The target is a JAB domain-containing protein from Chromobacterium, possibly just one domain of it.

Target sequence: MNANEIKAINKALDIVESHLKRPGVLLNSPDLVKKYLVLQLALEEQEILSLIFLDVHMRLIAYEPMFVGSLTECRVYPREIIKAVLHHNAAAIIISHNHPGGVAYPSPADKNLTVSLNDSLKVIEVQLVDHVIVAGNTTFSFADKGLL

Starting nanobody, numbered sequentially along the chain: QVQLQESGGGLVQAGGSLRLSCAASGGTELIFSMGWFRQAPGKEREFVAASDWVLGKTYYADSVRGRFTISRDNAKNTVYLEMNSLKPEDTAVYYCAADSTGLFVSPDPEAWDFWGQGTQVTVSS

The two are predicted to dock like this:
Amino acid sequence: MNANEIKAINKALDIVESHLKRPGVLLNSPDLVKKYLVLQLALEEQEILSLIFLDVHMRLIAYEPMFVGSLTECRVYPREIIKAVLHHNAAAIIISHNHPGGVAYPSPADKNLTVSLNDSLKVIEVQLVDHVIVAGNTTFSFADKGLL
Amino acid sequence: QVQLQESGGGLVQAGGSLRLSCAASGGTELIFSMGWFRQAPGKEREFVAASDWVLGKTYYADSVRGRFTISRDNAKNTVYLEMNSLKPEDTAVYYCAADSTGLFVSPDPEAWDFWGQGTQVTVSS
Repeated sequence: MNANEIKAINKALDIVESHLKRPGVLLNSPDLVKKYLVLQLALEEQEILSLIFLDVHMRLIAYEPMFVGSLTECRVYPREIIKAVLHHNAAAIIISHNHPGGVAYPSPADKNLTVSLNDSLKVIEVQLVDHVIVAGNTTFSFADKGLL
Repeated sequence: QVQLQESGGGLVQAGGSLRLSCAASGGTELIFSMGWFRQAPGKEREFVAASDWVLGKTYYADSVRGRFTISRDNAKNTVYLEMNSLKPEDTAVYYCAADSTGLFVSPDPEAWDFWGQGTQVTVSS
């Protein structure tokens, strides 16, 4: 991407973020989060695991890319996720990652991560709302498929 | 609540031209792409053309490439479809659609969030 395209994407992200920071938007426009994650991740050349931190009213607090590399080769450290949750005083999170050049479908590693992380977050009473996989304009939602 | 209104349909002879318009209103700041689909009687709704406002790209179905041109007026939240060299097989109801992402336009109707009521285009022999 060139500098003008990056600027255009960032303007679009600012607009979408302003809506996601309002109460009720996640409930009334449930696909807006997926479109936000497409804007954040669809053009990334590496696998990135990112988090959206949410407050008690399901408003977006922050988006953070946290781990880079294949989930089968990269260690995802729950301690770092928990530290970030506590830093943001989050009541809930959404995790997301991309499959560059692939399909929006969970690997066994994706499924194992989701289960393990959900169990850890329950201990500190933080809800894992969804895990969203991004491949281009296509998404896969664990919650929509009954896997959460 | 985004609303889309199509206009410009009608009857035209083969080889002729028409210009369709679609105006968006209500909450349009989250509209990052707009496009056109069409549906002939007894057929499924099919992708025609779309414009992405984030990356500034245009997309066309193979059946219309070179004959149709999509353009936009961001100040009026309006997209246009200039249809040239029309053929009887272009006869259909044309629907405007809008999507809140702008990165990758999908030809799948189910990927689009908002729809107009449709405008009839009839191309006679």

The structures and every verdict on binding here come from computation, with no experimental measurement behind them.

Round 1 tries S100V+F104Y in the binder's CDR3, and the pair is predicted to be harmful. In the starting design, our first reference, S100 hydrogen bonds to target K35, while F104 lies against target L43, G136 and N137 and makes a backbone hydrogen bond to N137. Valine removes a hydroxyl and tyrosine adds one beside a hydrophobic residue. Either could be the problem, and the variant cannot be placed reliably enough to say which.

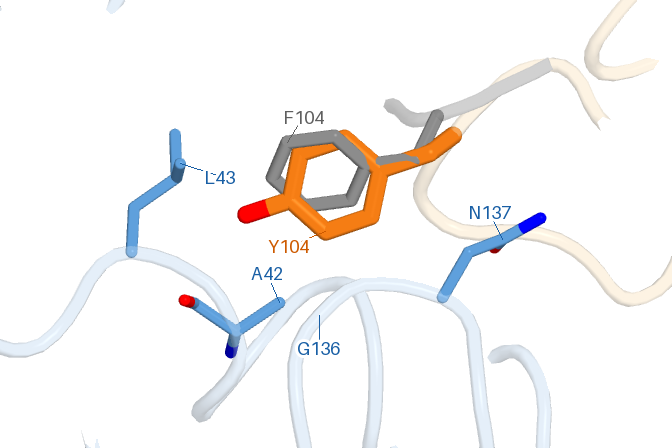
F104Y laid onto the earlier pose near target A42, L43, G136 and N137, with the old side chain gray, the new one orange and target residues blue. Here and below, any dashes link polar atoms that lie close in one sampled model; the text follows the consensus of the predictions, so the two can differ.

Round 2 makes T101I, also in CDR3, and predicted affinity is higher. The threonine hydrogen bonds to target N137, whereas isoleucine only brushes target D31, K35, V38 and N137. A little more hydrophobic surface near V38 and the aliphatic stem of K35 may outweigh the lost bond, though such light contacts are a thin explanation. T101I is carried forward in the new reference.

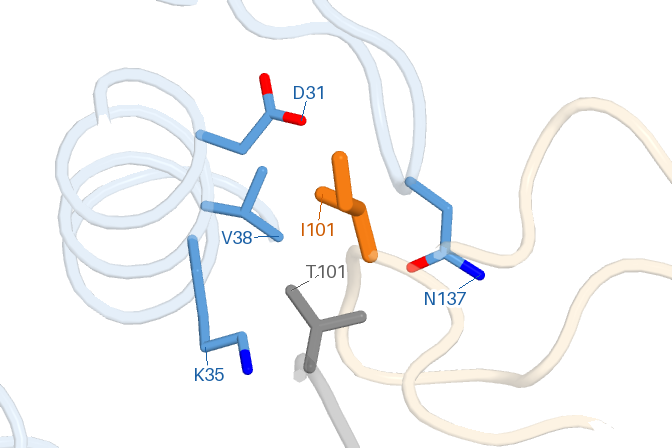
T101I among target D31, K35, V38 and N137, with the old binder laid onto the new pose.

In round 3, I101F+F104H lowers predicted affinity. A rigid ring replaces the lightly engaged isoleucine, while a smaller, more polar ring replaces the phenylalanine against target L43 and N137. Crowding at 101 or weaker hydrophobic contact at 104 is plausible, but the model settles on no clear arrangement.

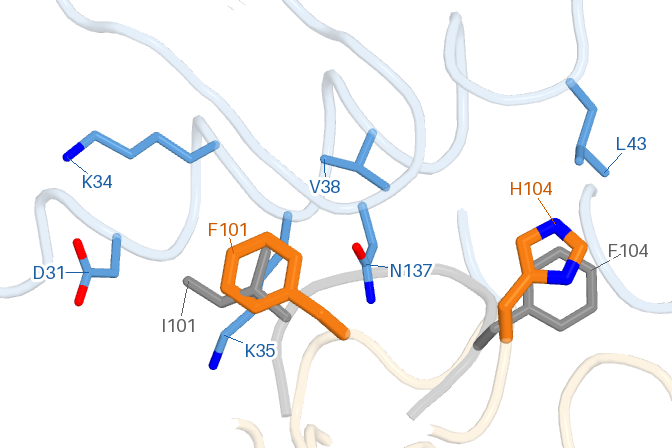
I101F+F104H with target D31, K34, K35, V38, L43 and N137.

Round 4 brings L30I+G102K, which is predicted to be very harmful. Binder L30, in CDR1, nestles against target V16, H19 and L32, and its backbone hydrogen bonds to target K35. Binder G102 grazes target V38 and N137. Isoleucine moves the branch point toward the backbone, and lysine puts a long, charged chain where there was none. With no dependable complex, the blame cannot be divided.

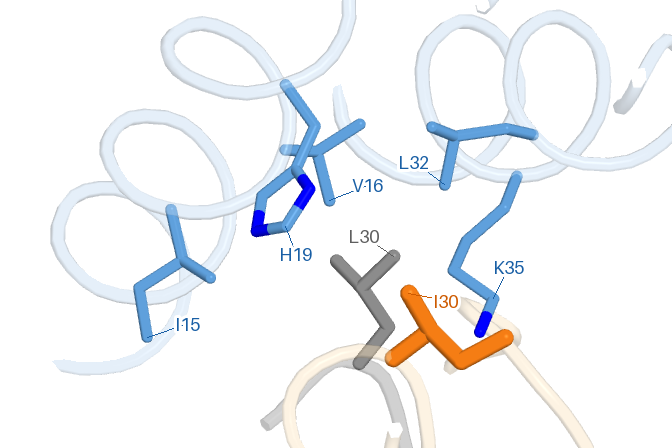
L30I laid onto the earlier pose, beside target I15, V16, H19, L32 and K35.

D99L, in round 5, is predicted to be harmful. This CDR3 aspartate forms a salt bridge with target K35, which leucine cannot do. The variant's placement is uncertain, but since the mutation comes alone, losing that charge pair is the natural reading.

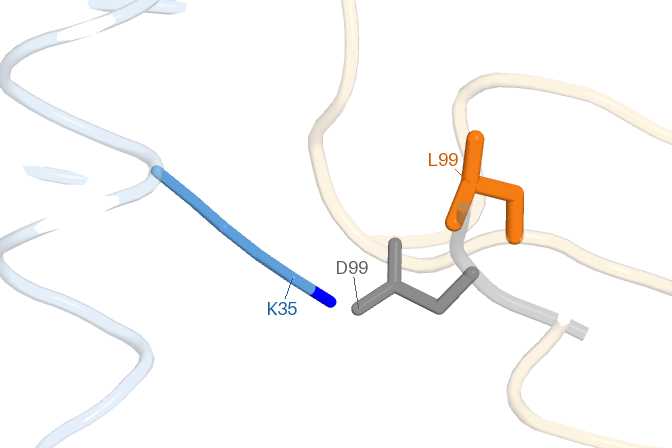
D99L next to target K35.

With E29F+F32N in round 6, predicted affinity is much lower. In CDR1, E29 rests against target H19 and hydrogen bonds to it, while F32 covers target A12, V16 and K35. The pair removes a hydrogen-bond acceptor from the histidine and offers a small amide to a largely nonpolar helical surface. Both look like poor matches, and no credible binding mode emerges.

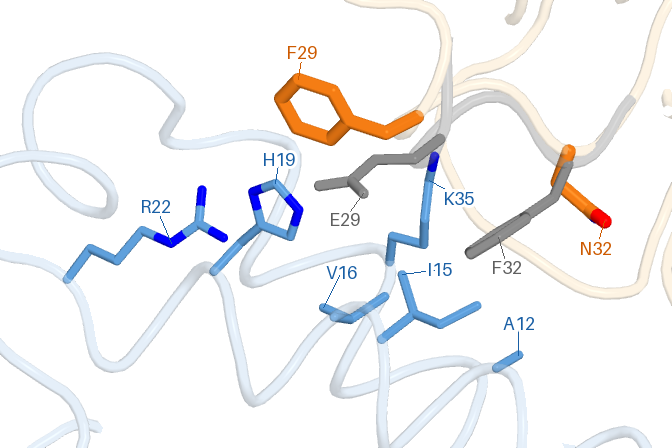
E29F+F32N laid onto the earlier pose, with target A12, I15, V16, H19, R22 and K35.

Round 7 combines L30V+K57R and is predicted to be strongly harmful. Valine shortens the side chain that reaches target V16, H19 and L32. Binder K57, in CDR2, is only at the fringe of target E5, and arginine keeps its charge. That makes L30V the likelier culprit, although this poorly defined complex cannot establish it.

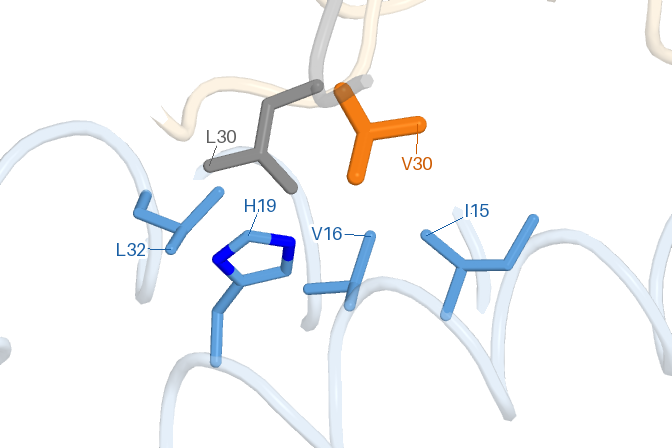
L30V facing target I15, V16, H19 and L32.

Round 8 tests E29Q alone, and predicted affinity falls steeply. Glutamine is about the size of glutamate and can still hydrogen bond, yet the model no longer docks the binder convincingly. I infer that the contact with target H19 depends on the carboxylate, through its charge or its strength as an acceptor.

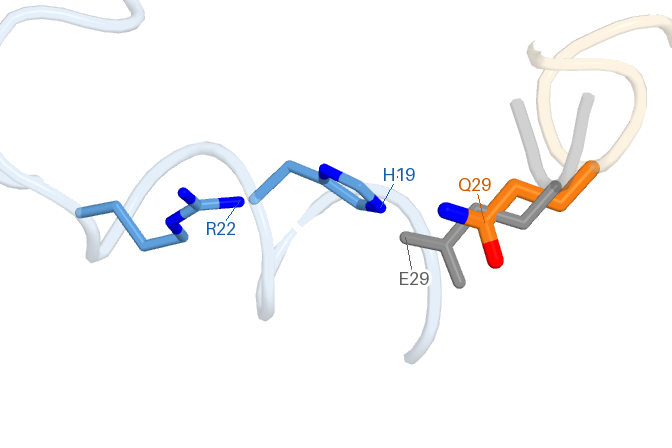
E29Q with target H19 and R22.

For round 9 the mutations are E29S+L30N, predicted to be harmful. Serine is neutral and probably too short to keep the bond to target H19, and asparagine puts a polar group against target V16 and L32. The binder's position becomes unreliable. Why this drastic pair costs less than E29Q alone is not something the contacts explain.

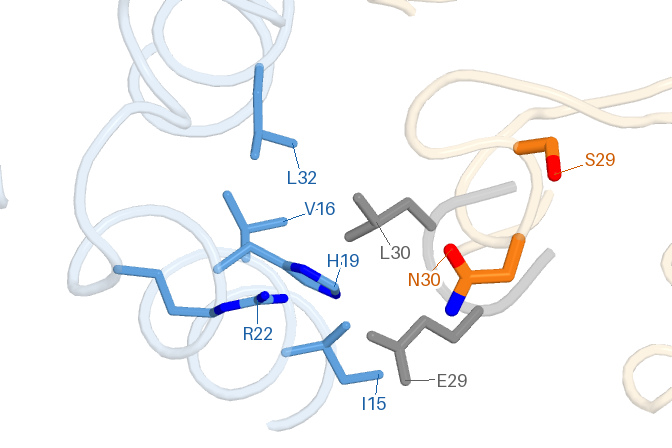
E29S+L30N near target I15, V16, H19, R22 and L32.

Round 10 takes L30V by itself and gives far lower predicted affinity, again without a well-defined complex. This mutation is therefore enough to account for round 7. Valine is still hydrophobic, so the patch at target V16, H19 and L32 appears to need leucine's reach and shape as well.

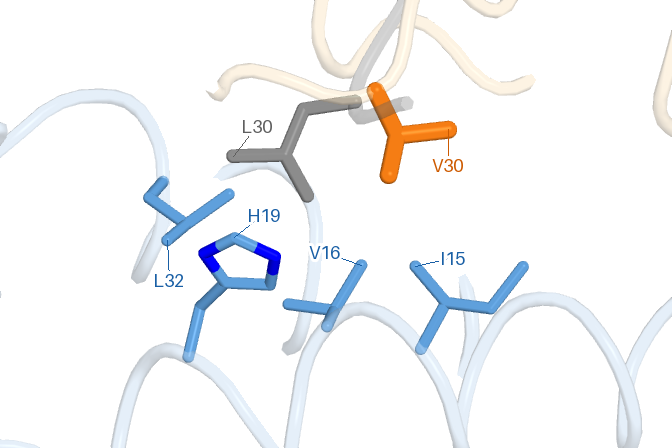
L30V laid onto the earlier pose, against target I15, V16, H19 and L32.

In round 11, G102S+L103I is predicted to be harmless, with no real gain. Serine at 102 makes no lasting contact, where glycine skimmed target V38 and N137. Binder L103 touches target I9, V38, L39 and L43, and isoleucine keeps L39 and L43. Meanwhile, binder V54 picks up target A8, and binder K57 forms a salt bridge with target E5, which may offset the losses. The reference still carries only T101I.

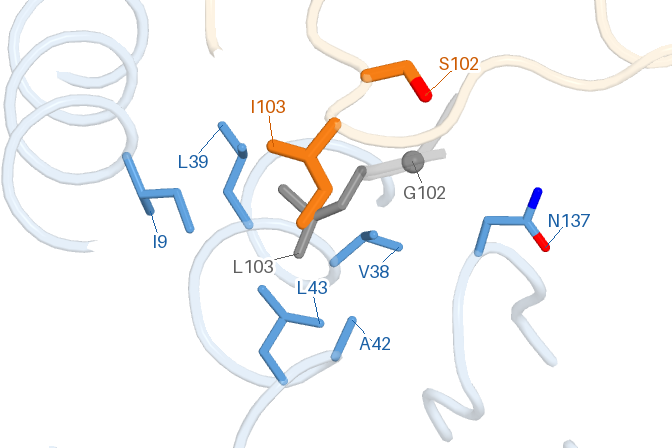
G102S+L103I with target I9, V38, L39, A42, L43 and N137.

Round 12 pairs L30Y+L55G, and predicted affinity drops sharply. Tyrosine brings a bulky ring to leucine's place against target V16, H19 and L32. In CDR2, glycine deletes the side chain lying on target E5 and I9 and should loosen the loop. The docking is too uncertain to separate overfilling one site from emptying the other.

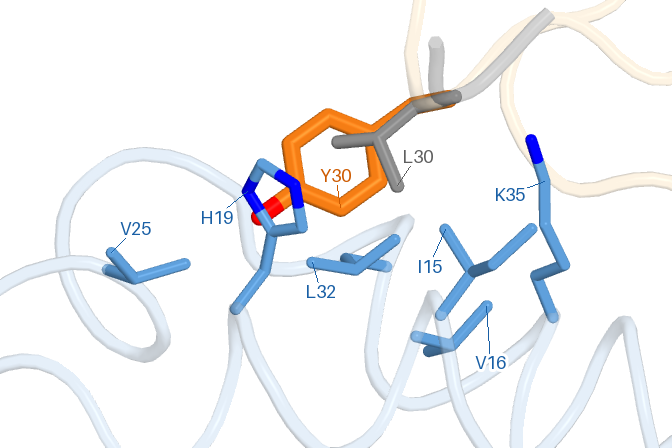
L30Y laid onto the earlier pose, among target I15, V16, H19, V25, L32 and K35.

V54W, the mutation in round 13, is predicted to be harmful. This CDR2 valine sits against target I9 on the N-terminal helix. A broad, rigid indole may simply not fit there, though the variant yields no trustworthy structure to confirm it.

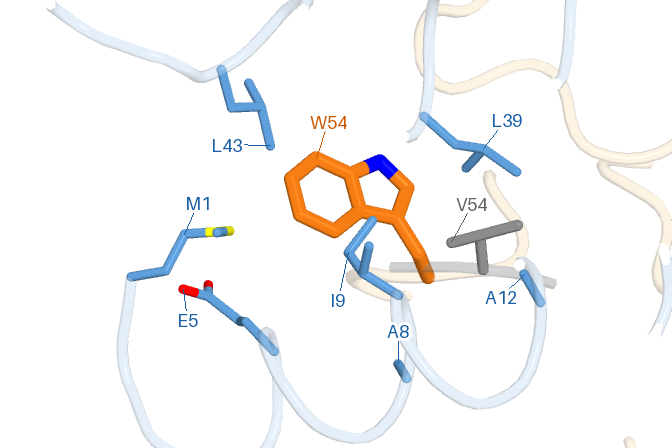
V54W with target M1, E5, A8, I9, A12, L39 and L43.

Round 14 makes F32L, and predicted affinity is far lower. Leucine keeps the hydrophobic character but gives up the flat ring spread over target A12, V16 and K35, and the complex becomes ill-defined. Together with round 6, this suggests that the position needs the ring's size and shape.

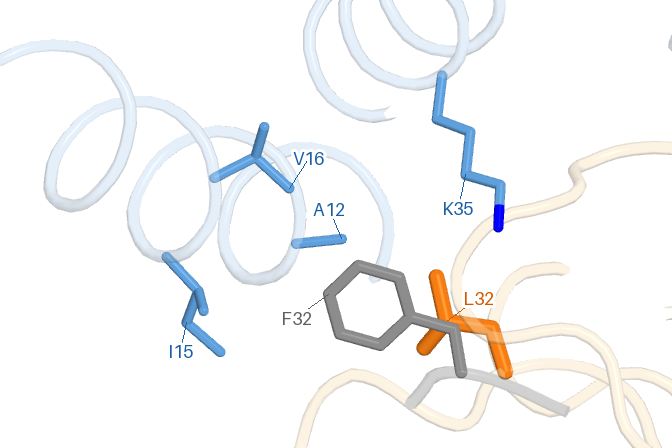
F32L beside target A12, I15, V16 and K35.

In round 15, D113M leaves predicted affinity essentially unchanged. This CDR3 aspartate lies close to target D31, so two negative charges face each other. Methionine removes that pairing and leans against D31, but to no net benefit, so the repulsion may cost little. The mutation is not kept.

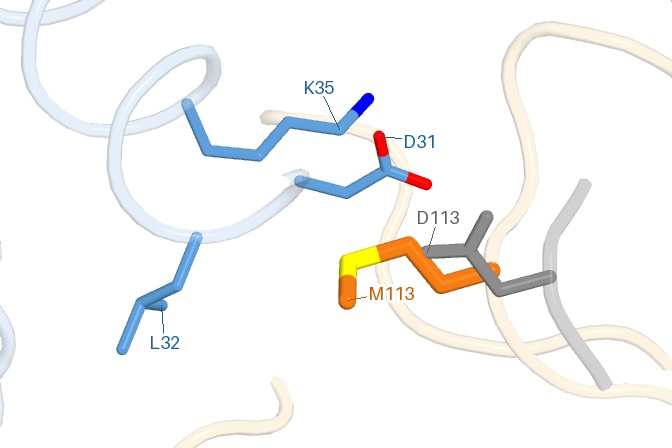
D113M near target D31, L32 and K35.

Round 16 introduces V54M+F104W, which is predicted to be very helpful. Where valine touched target I9, methionine extends along target E5, A8 and I9. Its flexible chain may follow the helix in a way that tryptophan at 54 could not. W104 keeps the contacts with target L43 and N137, including the backbone hydrogen bond, and also reaches target M1.

The whole binder shifts, too. Its W53 gains target A8 and I9, and its I31 backbone bonds to target K35, while its L30 leaves target V16, H19 and L32. Better coverage of the target's N-terminal end probably drives the gain, but neither mutation is tested alone. Both join T101I in the new reference.

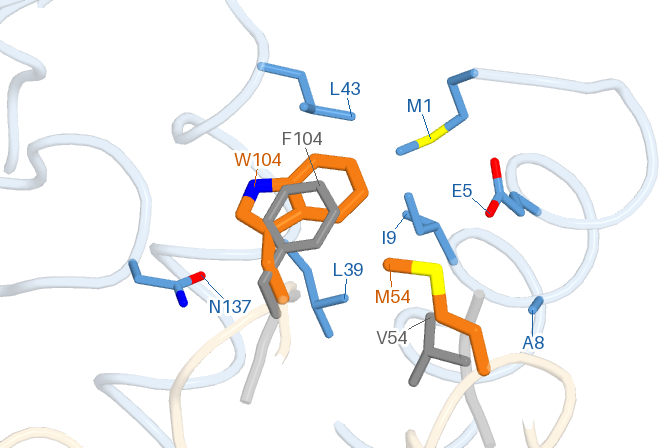
V54M+F104W with target M1, E5, A8, I9, L39, L43 and N137.

Round 17 tries D113N, and it is predicted to be very harmful. Asparagine removes the like-charge pairing and touches target D31, but the binder moves again. Its L30 regains target H19 and L32, and its F32 meets target A12. In exchange, binder E29 loses target I15, binder W53 loses target A8, and the backbone bond from binder I31 to target K35 disappears. The cost may lie in this rearrangement, since the local contact does not explain it and D113M was harmless on the earlier reference. D113 stays.

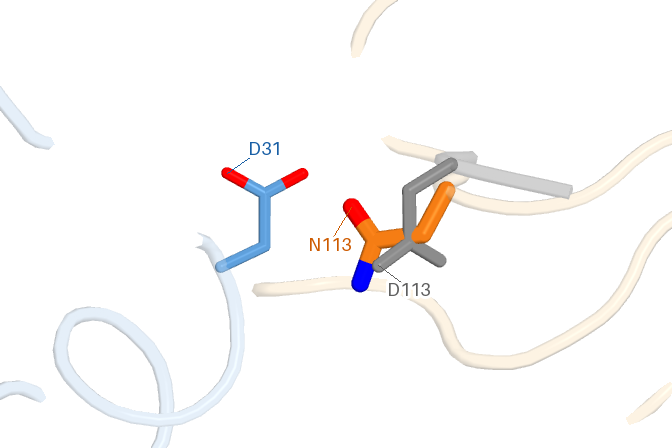
D113N beside target D31, with the old binder laid onto the new pose.

The best design is the one from round 16, T101I+V54M+F104W. Its predicted affinity is far higher than that of the start, and its modelled interface is moderately confident.

Final sequence: QVQLQESGGGLVQAGGSLRLSCAASGGTELIFSMGWFRQAPGKEREFVAASDWMLGKTYYADSVRGRFTISRDNAKNTVYLEMNSLKPEDTAVYYCAADSIGLWVSPDPEAWDFWGQGTQVTVSS

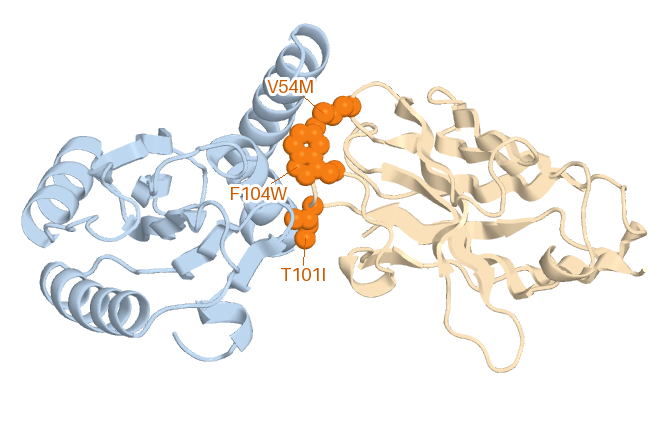
The whole final complex, with the target pale blue, the binder pale orange and the side chains that differ from the start as orange spheres.

The predictions favor a binder that covers this target's helical surface with well-fitted hydrophobic side chains. In CDR2, W53 spans target A8, I9, A12, K35 and L39, a flexible methionine at 54 follows target E5, A8 and I9, and L55 meets target N4 and E5. In CDR3, isoleucine at 101 rests by target D31 and K34. Position 103 takes an aliphatic residue, with leucine covering target V38, L39, A42 and L43, and 104 suits a large aromatic reaching target M1, L43 and N137. Backbone hydrogen bonds anchor the arrangement, from binder I31 and G102 to target K35 and from binder L103 and W104 to target N137.

The predictions also favor keeping binder E29 and D99 acidic, L30 as leucine and F32 as phenylalanine. Even conservative changes in CDR1 fare badly, though these positions were all probed before the binder shifted, and of them only E29, now against target I15, remains a clear contact. Tryptophan at 54 is best avoided, and tyrosine or histidine at 104 is suspect, although each appears only alongside another mutation. Neutralizing binder D113 brings no predicted gain despite its closeness to target D31, and in the final design asparagine there is costly.